Engineer: The surface this minibinder covers is a patch of helices and loops on a putative response receiver from Leptospira, possibly one domain of the protein.

The target sequence is MSQKKALIVDDSTVTRLMIRKIISEEYPNWEILEAESADKAKSILPDHPDIDLFSLDQNMPGTLSGLDLVENLKSNYPKSKIVLITANIQDAIKNKAKDLGILFIEKPITRDKLIPLLETI

The 64-residue starting binder is NPRVERDIREFPEQTRMYTDEFLRFLREHREDGGDDEEVIERFREFVYEMNELEELFLERLRRQ

Co-folded model of the target and the binder:
Amino acid sequence: MSQKKALIVDDSTVTRLMIRKIISEEYPNWEILEAESADKAKSILPDHPDIDLFSLDQNMPGTLSGLDLVENLKSNYPKSKIVLITANIQDAIKNKAKDLGILFIEKPITRDKLIPLLETI
Amino acid sequence: NPRVERDIREFPEQTRMYTDEFLRFLREHREDGGDDEEVIERFREFVYEMNELEELFLERLRRQ
Repeated sequence: MSQKKALIVDDSTVTRLMIRKIISEEYPNWEILEAESADKAKSILPDHPDIDLFSLDQNMPGTLSGLDLVENLKSNYPKSKIVLITANIQDAIKNKAKDLGILFIEKPITRDKLIPLLETI
Repeated sequence: NPRVERDIREFPEQTRMYTDEFLRFLREHREDGGDDEEVIERFREFVYEMNELEELFLERLRRQ
């Protein structure tokens, strides 16, 4: 399996574009899925059991936050990497990410922040 | 048009975030005594980031 799959969950079109561009330039063979909300992400997950990377924003419109997805994703995708990429730098959010064992990246997303994670996948 | 208005508001905020990140790099790089090649490379990345923001803005206008 040389091809990997990522799901980017963020309501910002700019953020999704930047993440997509960085991944595609570094790994042009990856398949990249996008969702503009956690609710939308939940609706598409059943069709994609083979996701290797989840990039989650915390604050999005709808009923669910990025962190609300994490326990379900860890249960259903136990080998996948999960990163919270967000402008929400409150200590409570950072501590929750740490307690859940997921990575935290402060926006804006840049190559220097994202590429080290991609190299571990 | 309300959708174009939302995208227009996002563009300045994102530009500010990327500009602030670049300025933070310059400040920390100067304090660490880094070389000019690192500055040139990071500046090229900043230009790349700004070009992507411009393309997004233009794409939104064309979809109207």

How do they meet?

Analyst: All structures and binding effects here are computed, not measured. The binder's first helix runs past target Ser12, Val14 and the loop around Pro108. Its second follows the target helix from Thr13 to Glu25 and also reaches Arg111. Each mutant is built on and compared with the incumbent, the best design so far.

Engineer: Give me the expected outcome of p.Arg60His relative to the start.

Analyst: Likely much improved, so it becomes the incumbent. On the second helix, Arg60 only grazes target Thr13, whereas histidine rests against Thr13 and Leu17. Binder Leu53 and Leu56 also gain packing, although Glu10 loses target Ser12. A long, positive side chain may suit this spot poorly.

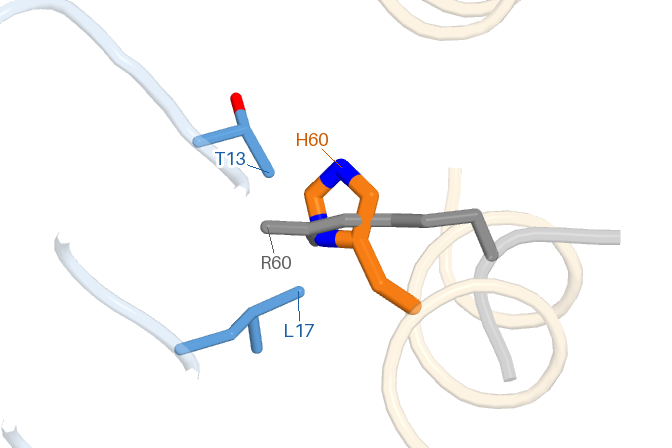
The p.Arg60His swap by target Thr13 and Leu17, with the old binder laid onto the new pose, the old side chain gray, the new orange and target residues blue. Each close-up shows one of several predicted models, with close polar atoms joined by dashes; the text counts only contacts that most of the models share.

Engineer: Does p.Tyr18Glu give better affinity than the incumbent has?

Analyst: No, far poorer predicted affinity. Tyr18, on the first helix, lies against target Met18, Pro108, Ile109 and Thr110 and hydrogen-bonds to the Ile109 backbone. With glutamate, no reliable pose emerges. A shorter, charged group probably cannot replace a ring on this largely nonpolar patch.

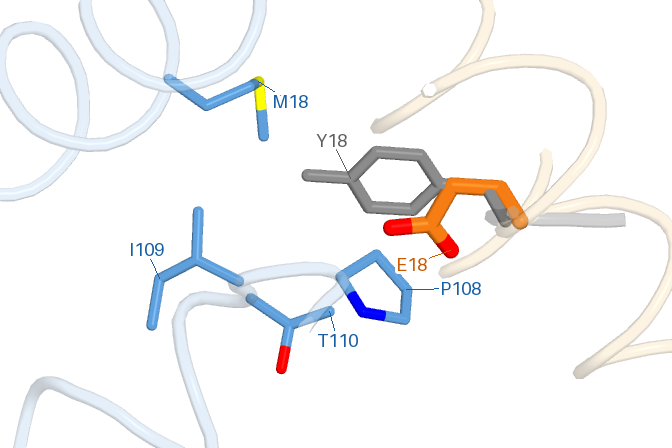
The p.Tyr18Glu mutant laid onto the earlier pose, by target Met18, Pro108, Ile109 and Thr110.

Engineer: What's the verdict on p.Glu45Arg/p.Glu52Trp?

Analyst: Unfavourable, with weaker predicted binding. Both second-helix swaps look attractive locally. Arg45 turns a like-charge encounter with target Asp112 into a salt bridge. Trp52 removes an acid near target Glu25, keeps Lys21 and adds Met18, Ile22 and Arg111. However, binder Leu53 loses target Val14, and His60 loses its packing. Those losses may outweigh the gains, but neither swap can be blamed alone.

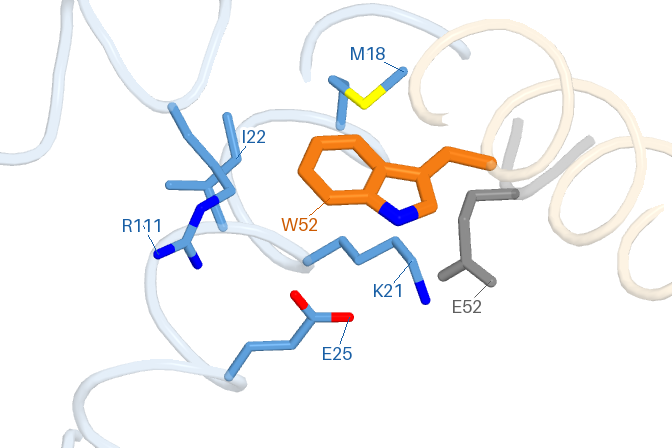
The p.Glu52Trp swap among target Met18, Lys21, Ile22, Glu25 and Arg111.

Engineer: What happens to binding if we go with p.His60Leu?

Analyst: It's roughly unchanged in the prediction, so histidine stays. Leucine gives up target Thr13 and Leu17 without finding a stable partner, while binder Glu10 gains hydrogen bonds. The earlier improvement may therefore owe more to removing arginine than to histidine's own contacts.

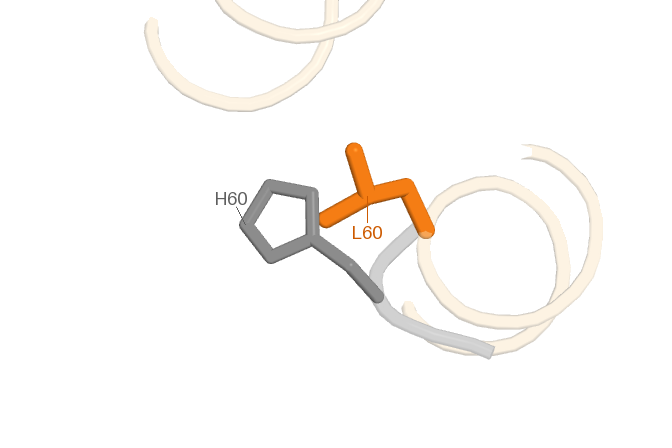
The p.His60Leu swap, with the old binder laid onto the new pose and no target residue near enough to draw.

Engineer: What is the expected outcome of p.Met17His?

Analyst: Likely severely impaired. Met17, on the first helix, leans on target Lys107 and Pro108, and the mutant cannot be placed with confidence. Flexible, nonpolar methionine plausibly fits that loop better than a rigid, polar ring.

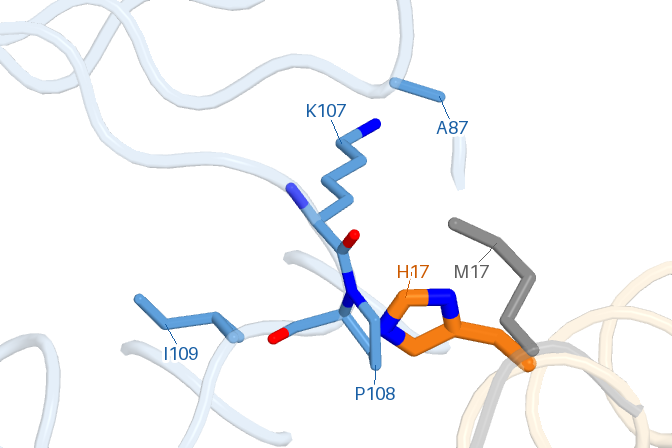
The p.Met17His mutant laid onto the earlier pose, by target Ala87, Lys107, Pro108 and Ile109.

Engineer: Does p.Glu21Tyr/p.Glu41Arg give better affinity?

Analyst: Yes, better predicted affinity, and both swaps carry forward. On the first helix, Glu21 touches target Pro108 and pairs with Lys113. Tyrosine trades that salt bridge for broader packing across Pro108, Thr110 and Lys113. On the second helix, Arg41 just brushes target Asp112, where Glu41 has no lasting contact. Binder Glu10 also gains hydrogen bonds to target Ser12 and the Thr13 backbone. The credit belongs to the pair.

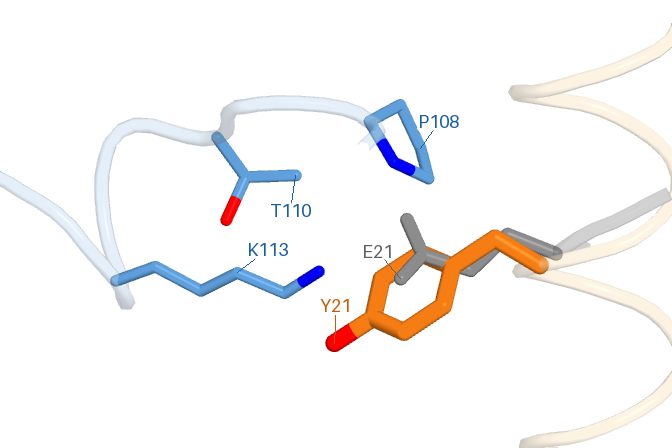
The p.Glu21Tyr swap beside target Pro108, Thr110 and Lys113.

Engineer: What's the verdict on p.Tyr18Ser?

Analyst: Strongly unfavourable, with much weaker modelled binding. Serine still touches target Pro108 but loses both the packing and the backbone hydrogen bond at Ile109. A hydroxyl apparently isn't enough without the ring's reach and bulk.

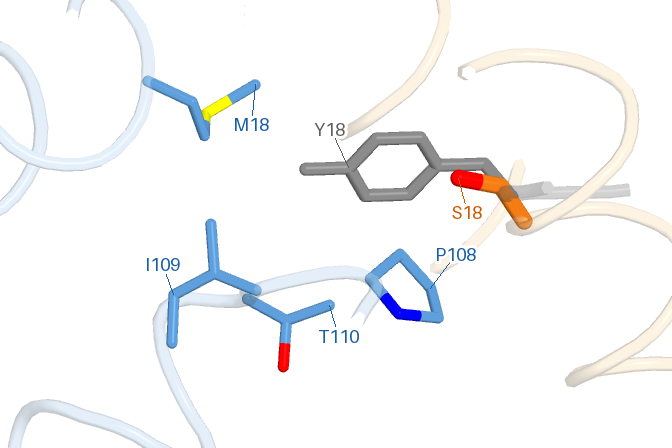
The p.Tyr18Ser swap facing target Met18, Pro108, Ile109 and Thr110.

Engineer: What happens with p.Tyr18Glu on the present incumbent?

Analyst: Predicted binding again gets far weaker. Tyrosine's hold on target Pro108 and Ile109 gives way to no dependable pose, so the swaps adopted in between don't appear to compensate.

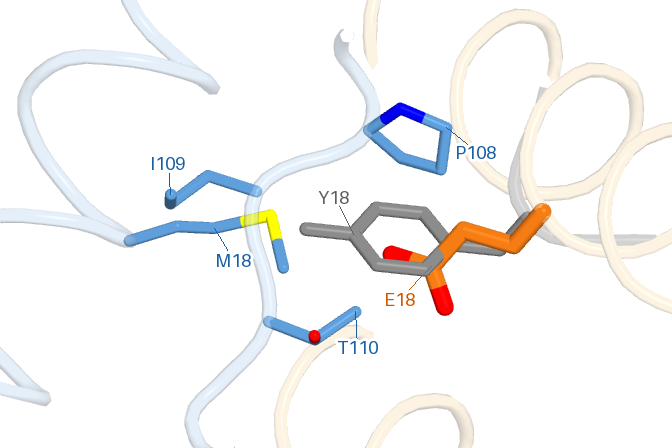
The p.Tyr18Glu swap near target Met18, Pro108, Ile109 and Thr110.

Engineer: Give me the expected outcome of p.Tyr48Trp.

Analyst: Likely improved, making it the new incumbent. Tyr48, on the second helix, hydrogen-bonds to target Glu25 and lies against it and Arg111. Tryptophan keeps Arg111 but exchanges Glu25 for target Lys21 and Ile22. Covering isoleucine and the lysine's carbon chain with a larger ring seems worth more than the lost hydrogen bond.

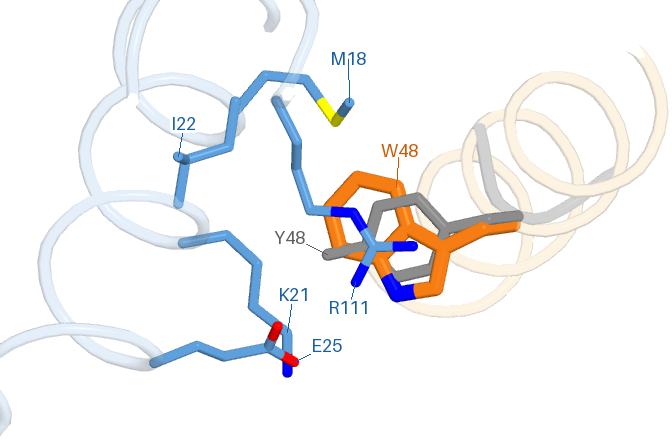
The p.Tyr48Trp swap among target Met18, Lys21, Ile22, Glu25 and Arg111.

Engineer: Does p.Tyr18Gln give better affinity?

Analyst: No, computed affinity is far poorer. Glutamine retains target Pro108 but loses Ile109, the binder shifts, and its Glu10 lets go of target Ser12 and Thr13. Glutamine is neutral and can donate hydrogen bonds, so the missing feature is probably tyrosine's shape.

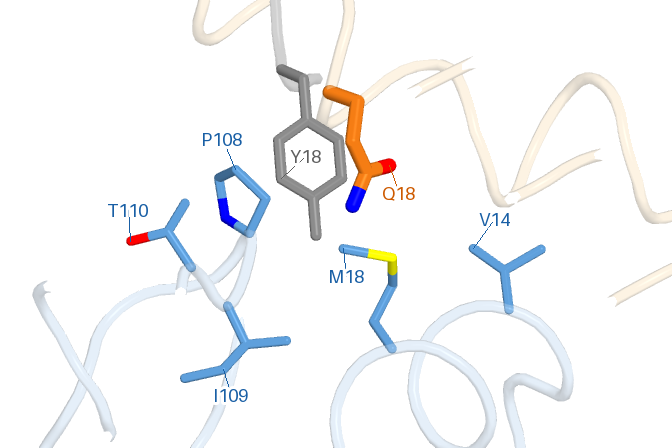
The p.Tyr18Gln swap with target Val14, Met18, Pro108, Ile109 and Thr110.

Engineer: What's the verdict on p.Phe11Thr?

Analyst: Very unfavourable, with far weaker binding expected. Phe11, on the first helix, covers target Val14, and the mutant has no trustworthy pose. Threonine may be too small to shield the valine, and its branched side chain also suits helices less well.

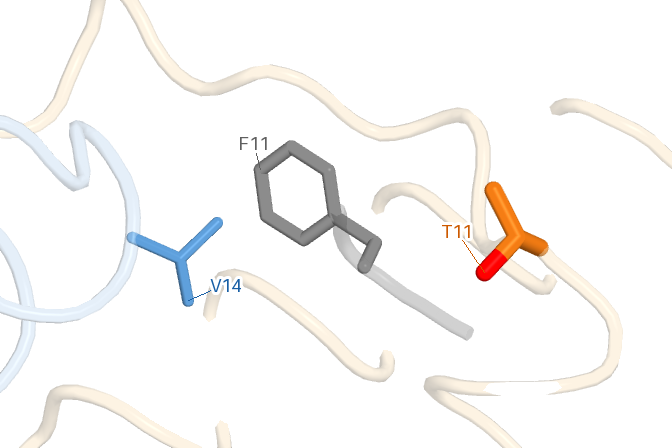
The p.Phe11Thr mutant laid onto the earlier pose, by target Val14.

Engineer: What happens if we go with p.Tyr21Arg?

Analyst: Modelled binding gets weaker. Arginine keeps target Pro108 and Thr110, but puts a positive charge beside Lys113, where tyrosine offers a neutral ring. Repulsion is a plausible cause.

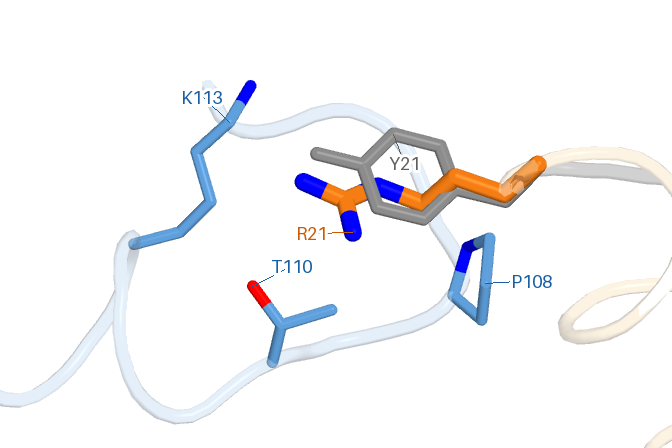
The p.Tyr21Arg swap beside target Pro108, Thr110 and Lys113.

Engineer: What should we expect from p.Phe11Tyr?

Analyst: Likely comparable binding, so phenylalanine stays. Either ring sits on target Val14, suggesting that aromatic bulk is what counts. Binder Arg3 loses a salt bridge to target Glu36, and binder Asp7 loses target Thr13, with no evident net cost.

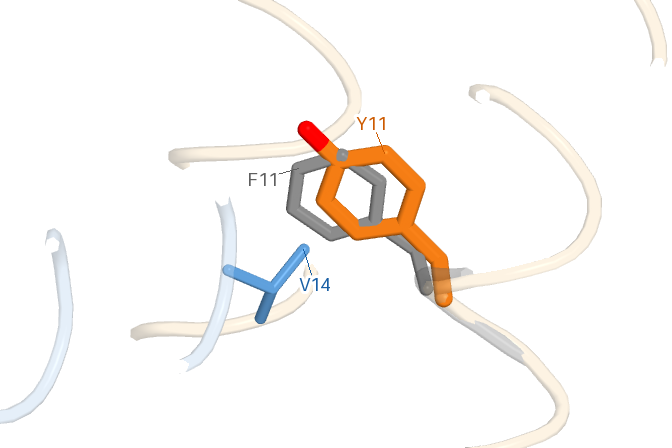
The p.Phe11Tyr swap next to target Val14.

Engineer: Does p.Glu49Ala give better affinity?

Analyst: No, poorer predicted affinity. Glu49, on the second helix, only skims target Met18 and Thr110, and alanine skims Met18 alone. Elsewhere, binder Tyr21 loses target Thr110 and binder Trp48 loses target Lys21, while packing on target Met18 and Arg111 grows. These mixed changes don't clearly explain the result.

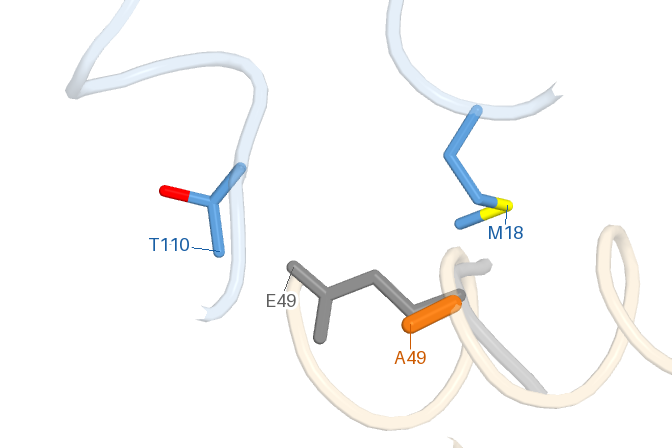
The p.Glu49Ala swap near target Met18 and Thr110.

Engineer: What's the verdict on p.Glu45Trp?

Analyst: Unfavourable, with weaker computed binding. Glu45 forms a salt bridge with target Arg111, despite nearby Asp112. Tryptophan rests on target Thr110 instead, the pose moves, and binder Glu10 loses its bonds to target Ser12 and Thr13. The charge pair may help keep the binder aligned.

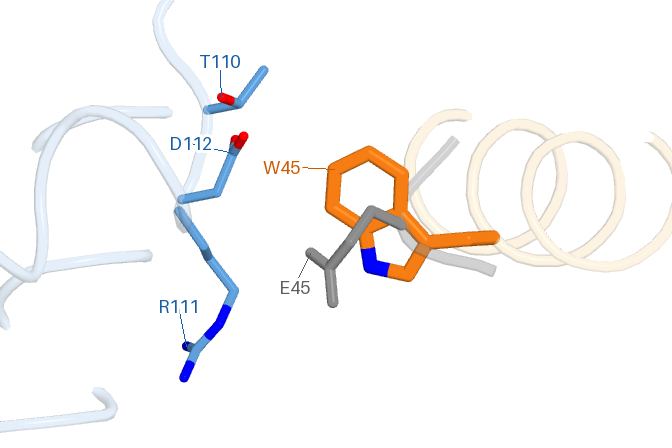
The p.Glu45Trp swap by target Thr110, Arg111 and Asp112.

Engineer: What happens to binding with p.Arg24Asp?

Analyst: It is predicted to weaken. Arg24, on the first helix, forms a salt bridge with target Glu106, whereas aspartate finds no steady partner, presumably being too short and of the same charge as that glutamate. The binder shifts, and its Gln14 replaces its Glu10 at target Ser12 and Thr13.

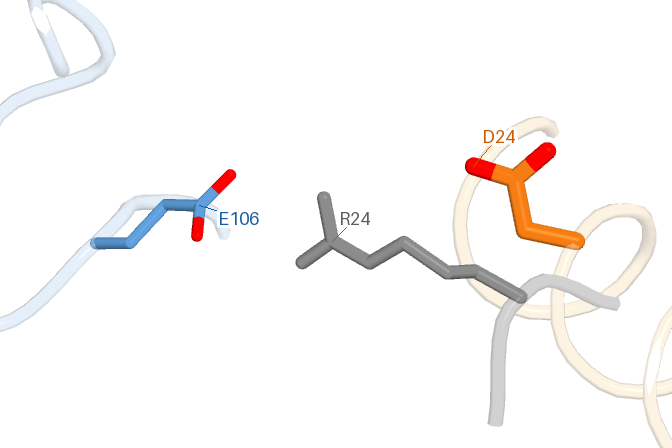
The p.Arg24Asp swap with target Glu106.

Engineer: Give me the expected outcome of p.Glu52Ser.

Analyst: Likely improved, and it becomes the incumbent. Glu52 forms a salt bridge with target Lys21 but sits near the like-charged Glu25. Serine drops both interactions while still touching target Met18 and Lys21, and binder Trp48 now reaches that methionine too. Less repulsion and more room for the ring may outweigh the lost bridge.

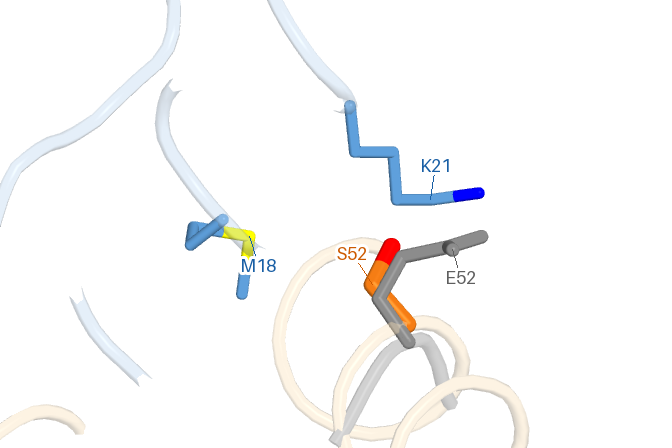
The p.Glu52Ser swap against target Met18 and Lys21.

Engineer: Which design ranks best overall?

Analyst: The one carrying p.Glu21Tyr/p.Glu41Arg/p.Tyr48Trp/p.Glu52Ser/p.Arg60His. It is predicted to bind far better than the start, with a confidently modelled interface.

Its sequence is NPRVERDIREFPEQTRMYTDYFLRFLREHREDGGDDEEVIRRFREFVWEMNSLEELFLEHLRRQ

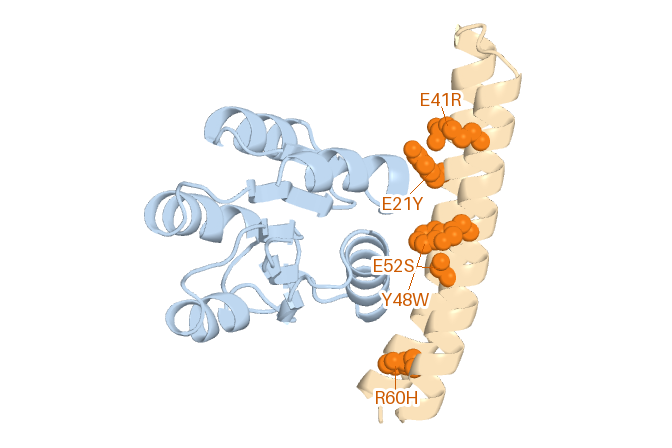
The whole final complex, with the target pale blue, the binder pale orange and side chains that differ from the start as orange spheres.

Engineer: So what does this target want from a binder?

Analyst: The predictions favour rings and nonpolar side chains along the first helix. Binder Tyr18 covers target Pro108 and bonds to the Ile109 backbone, binder Met17 fits target Lys107 and Pro108, and either phenylalanine or tyrosine at binder position 11 covers target Val14. Tyrosine at binder position 21, adopted together with Arg41, extends the packing to target Lys113.

On the second helix, they favour tryptophan at 48 against target Met18, Lys21, Ile22 and Arg111, with a small, neutral serine at 52. Position 60 accepts histidine or leucine, and 49 prefers glutamate to alanine for unclear reasons. Around this core, they favour pairing binder Arg24 with target Glu106 and binder Glu45 with target Arg111.

The changes to avoid, on these predictions, are breaking those salt bridges, placing arginine at binder position 21 or 60 and, above all, putting threonine at 11, histidine at 17 or a smaller polar residue at 18.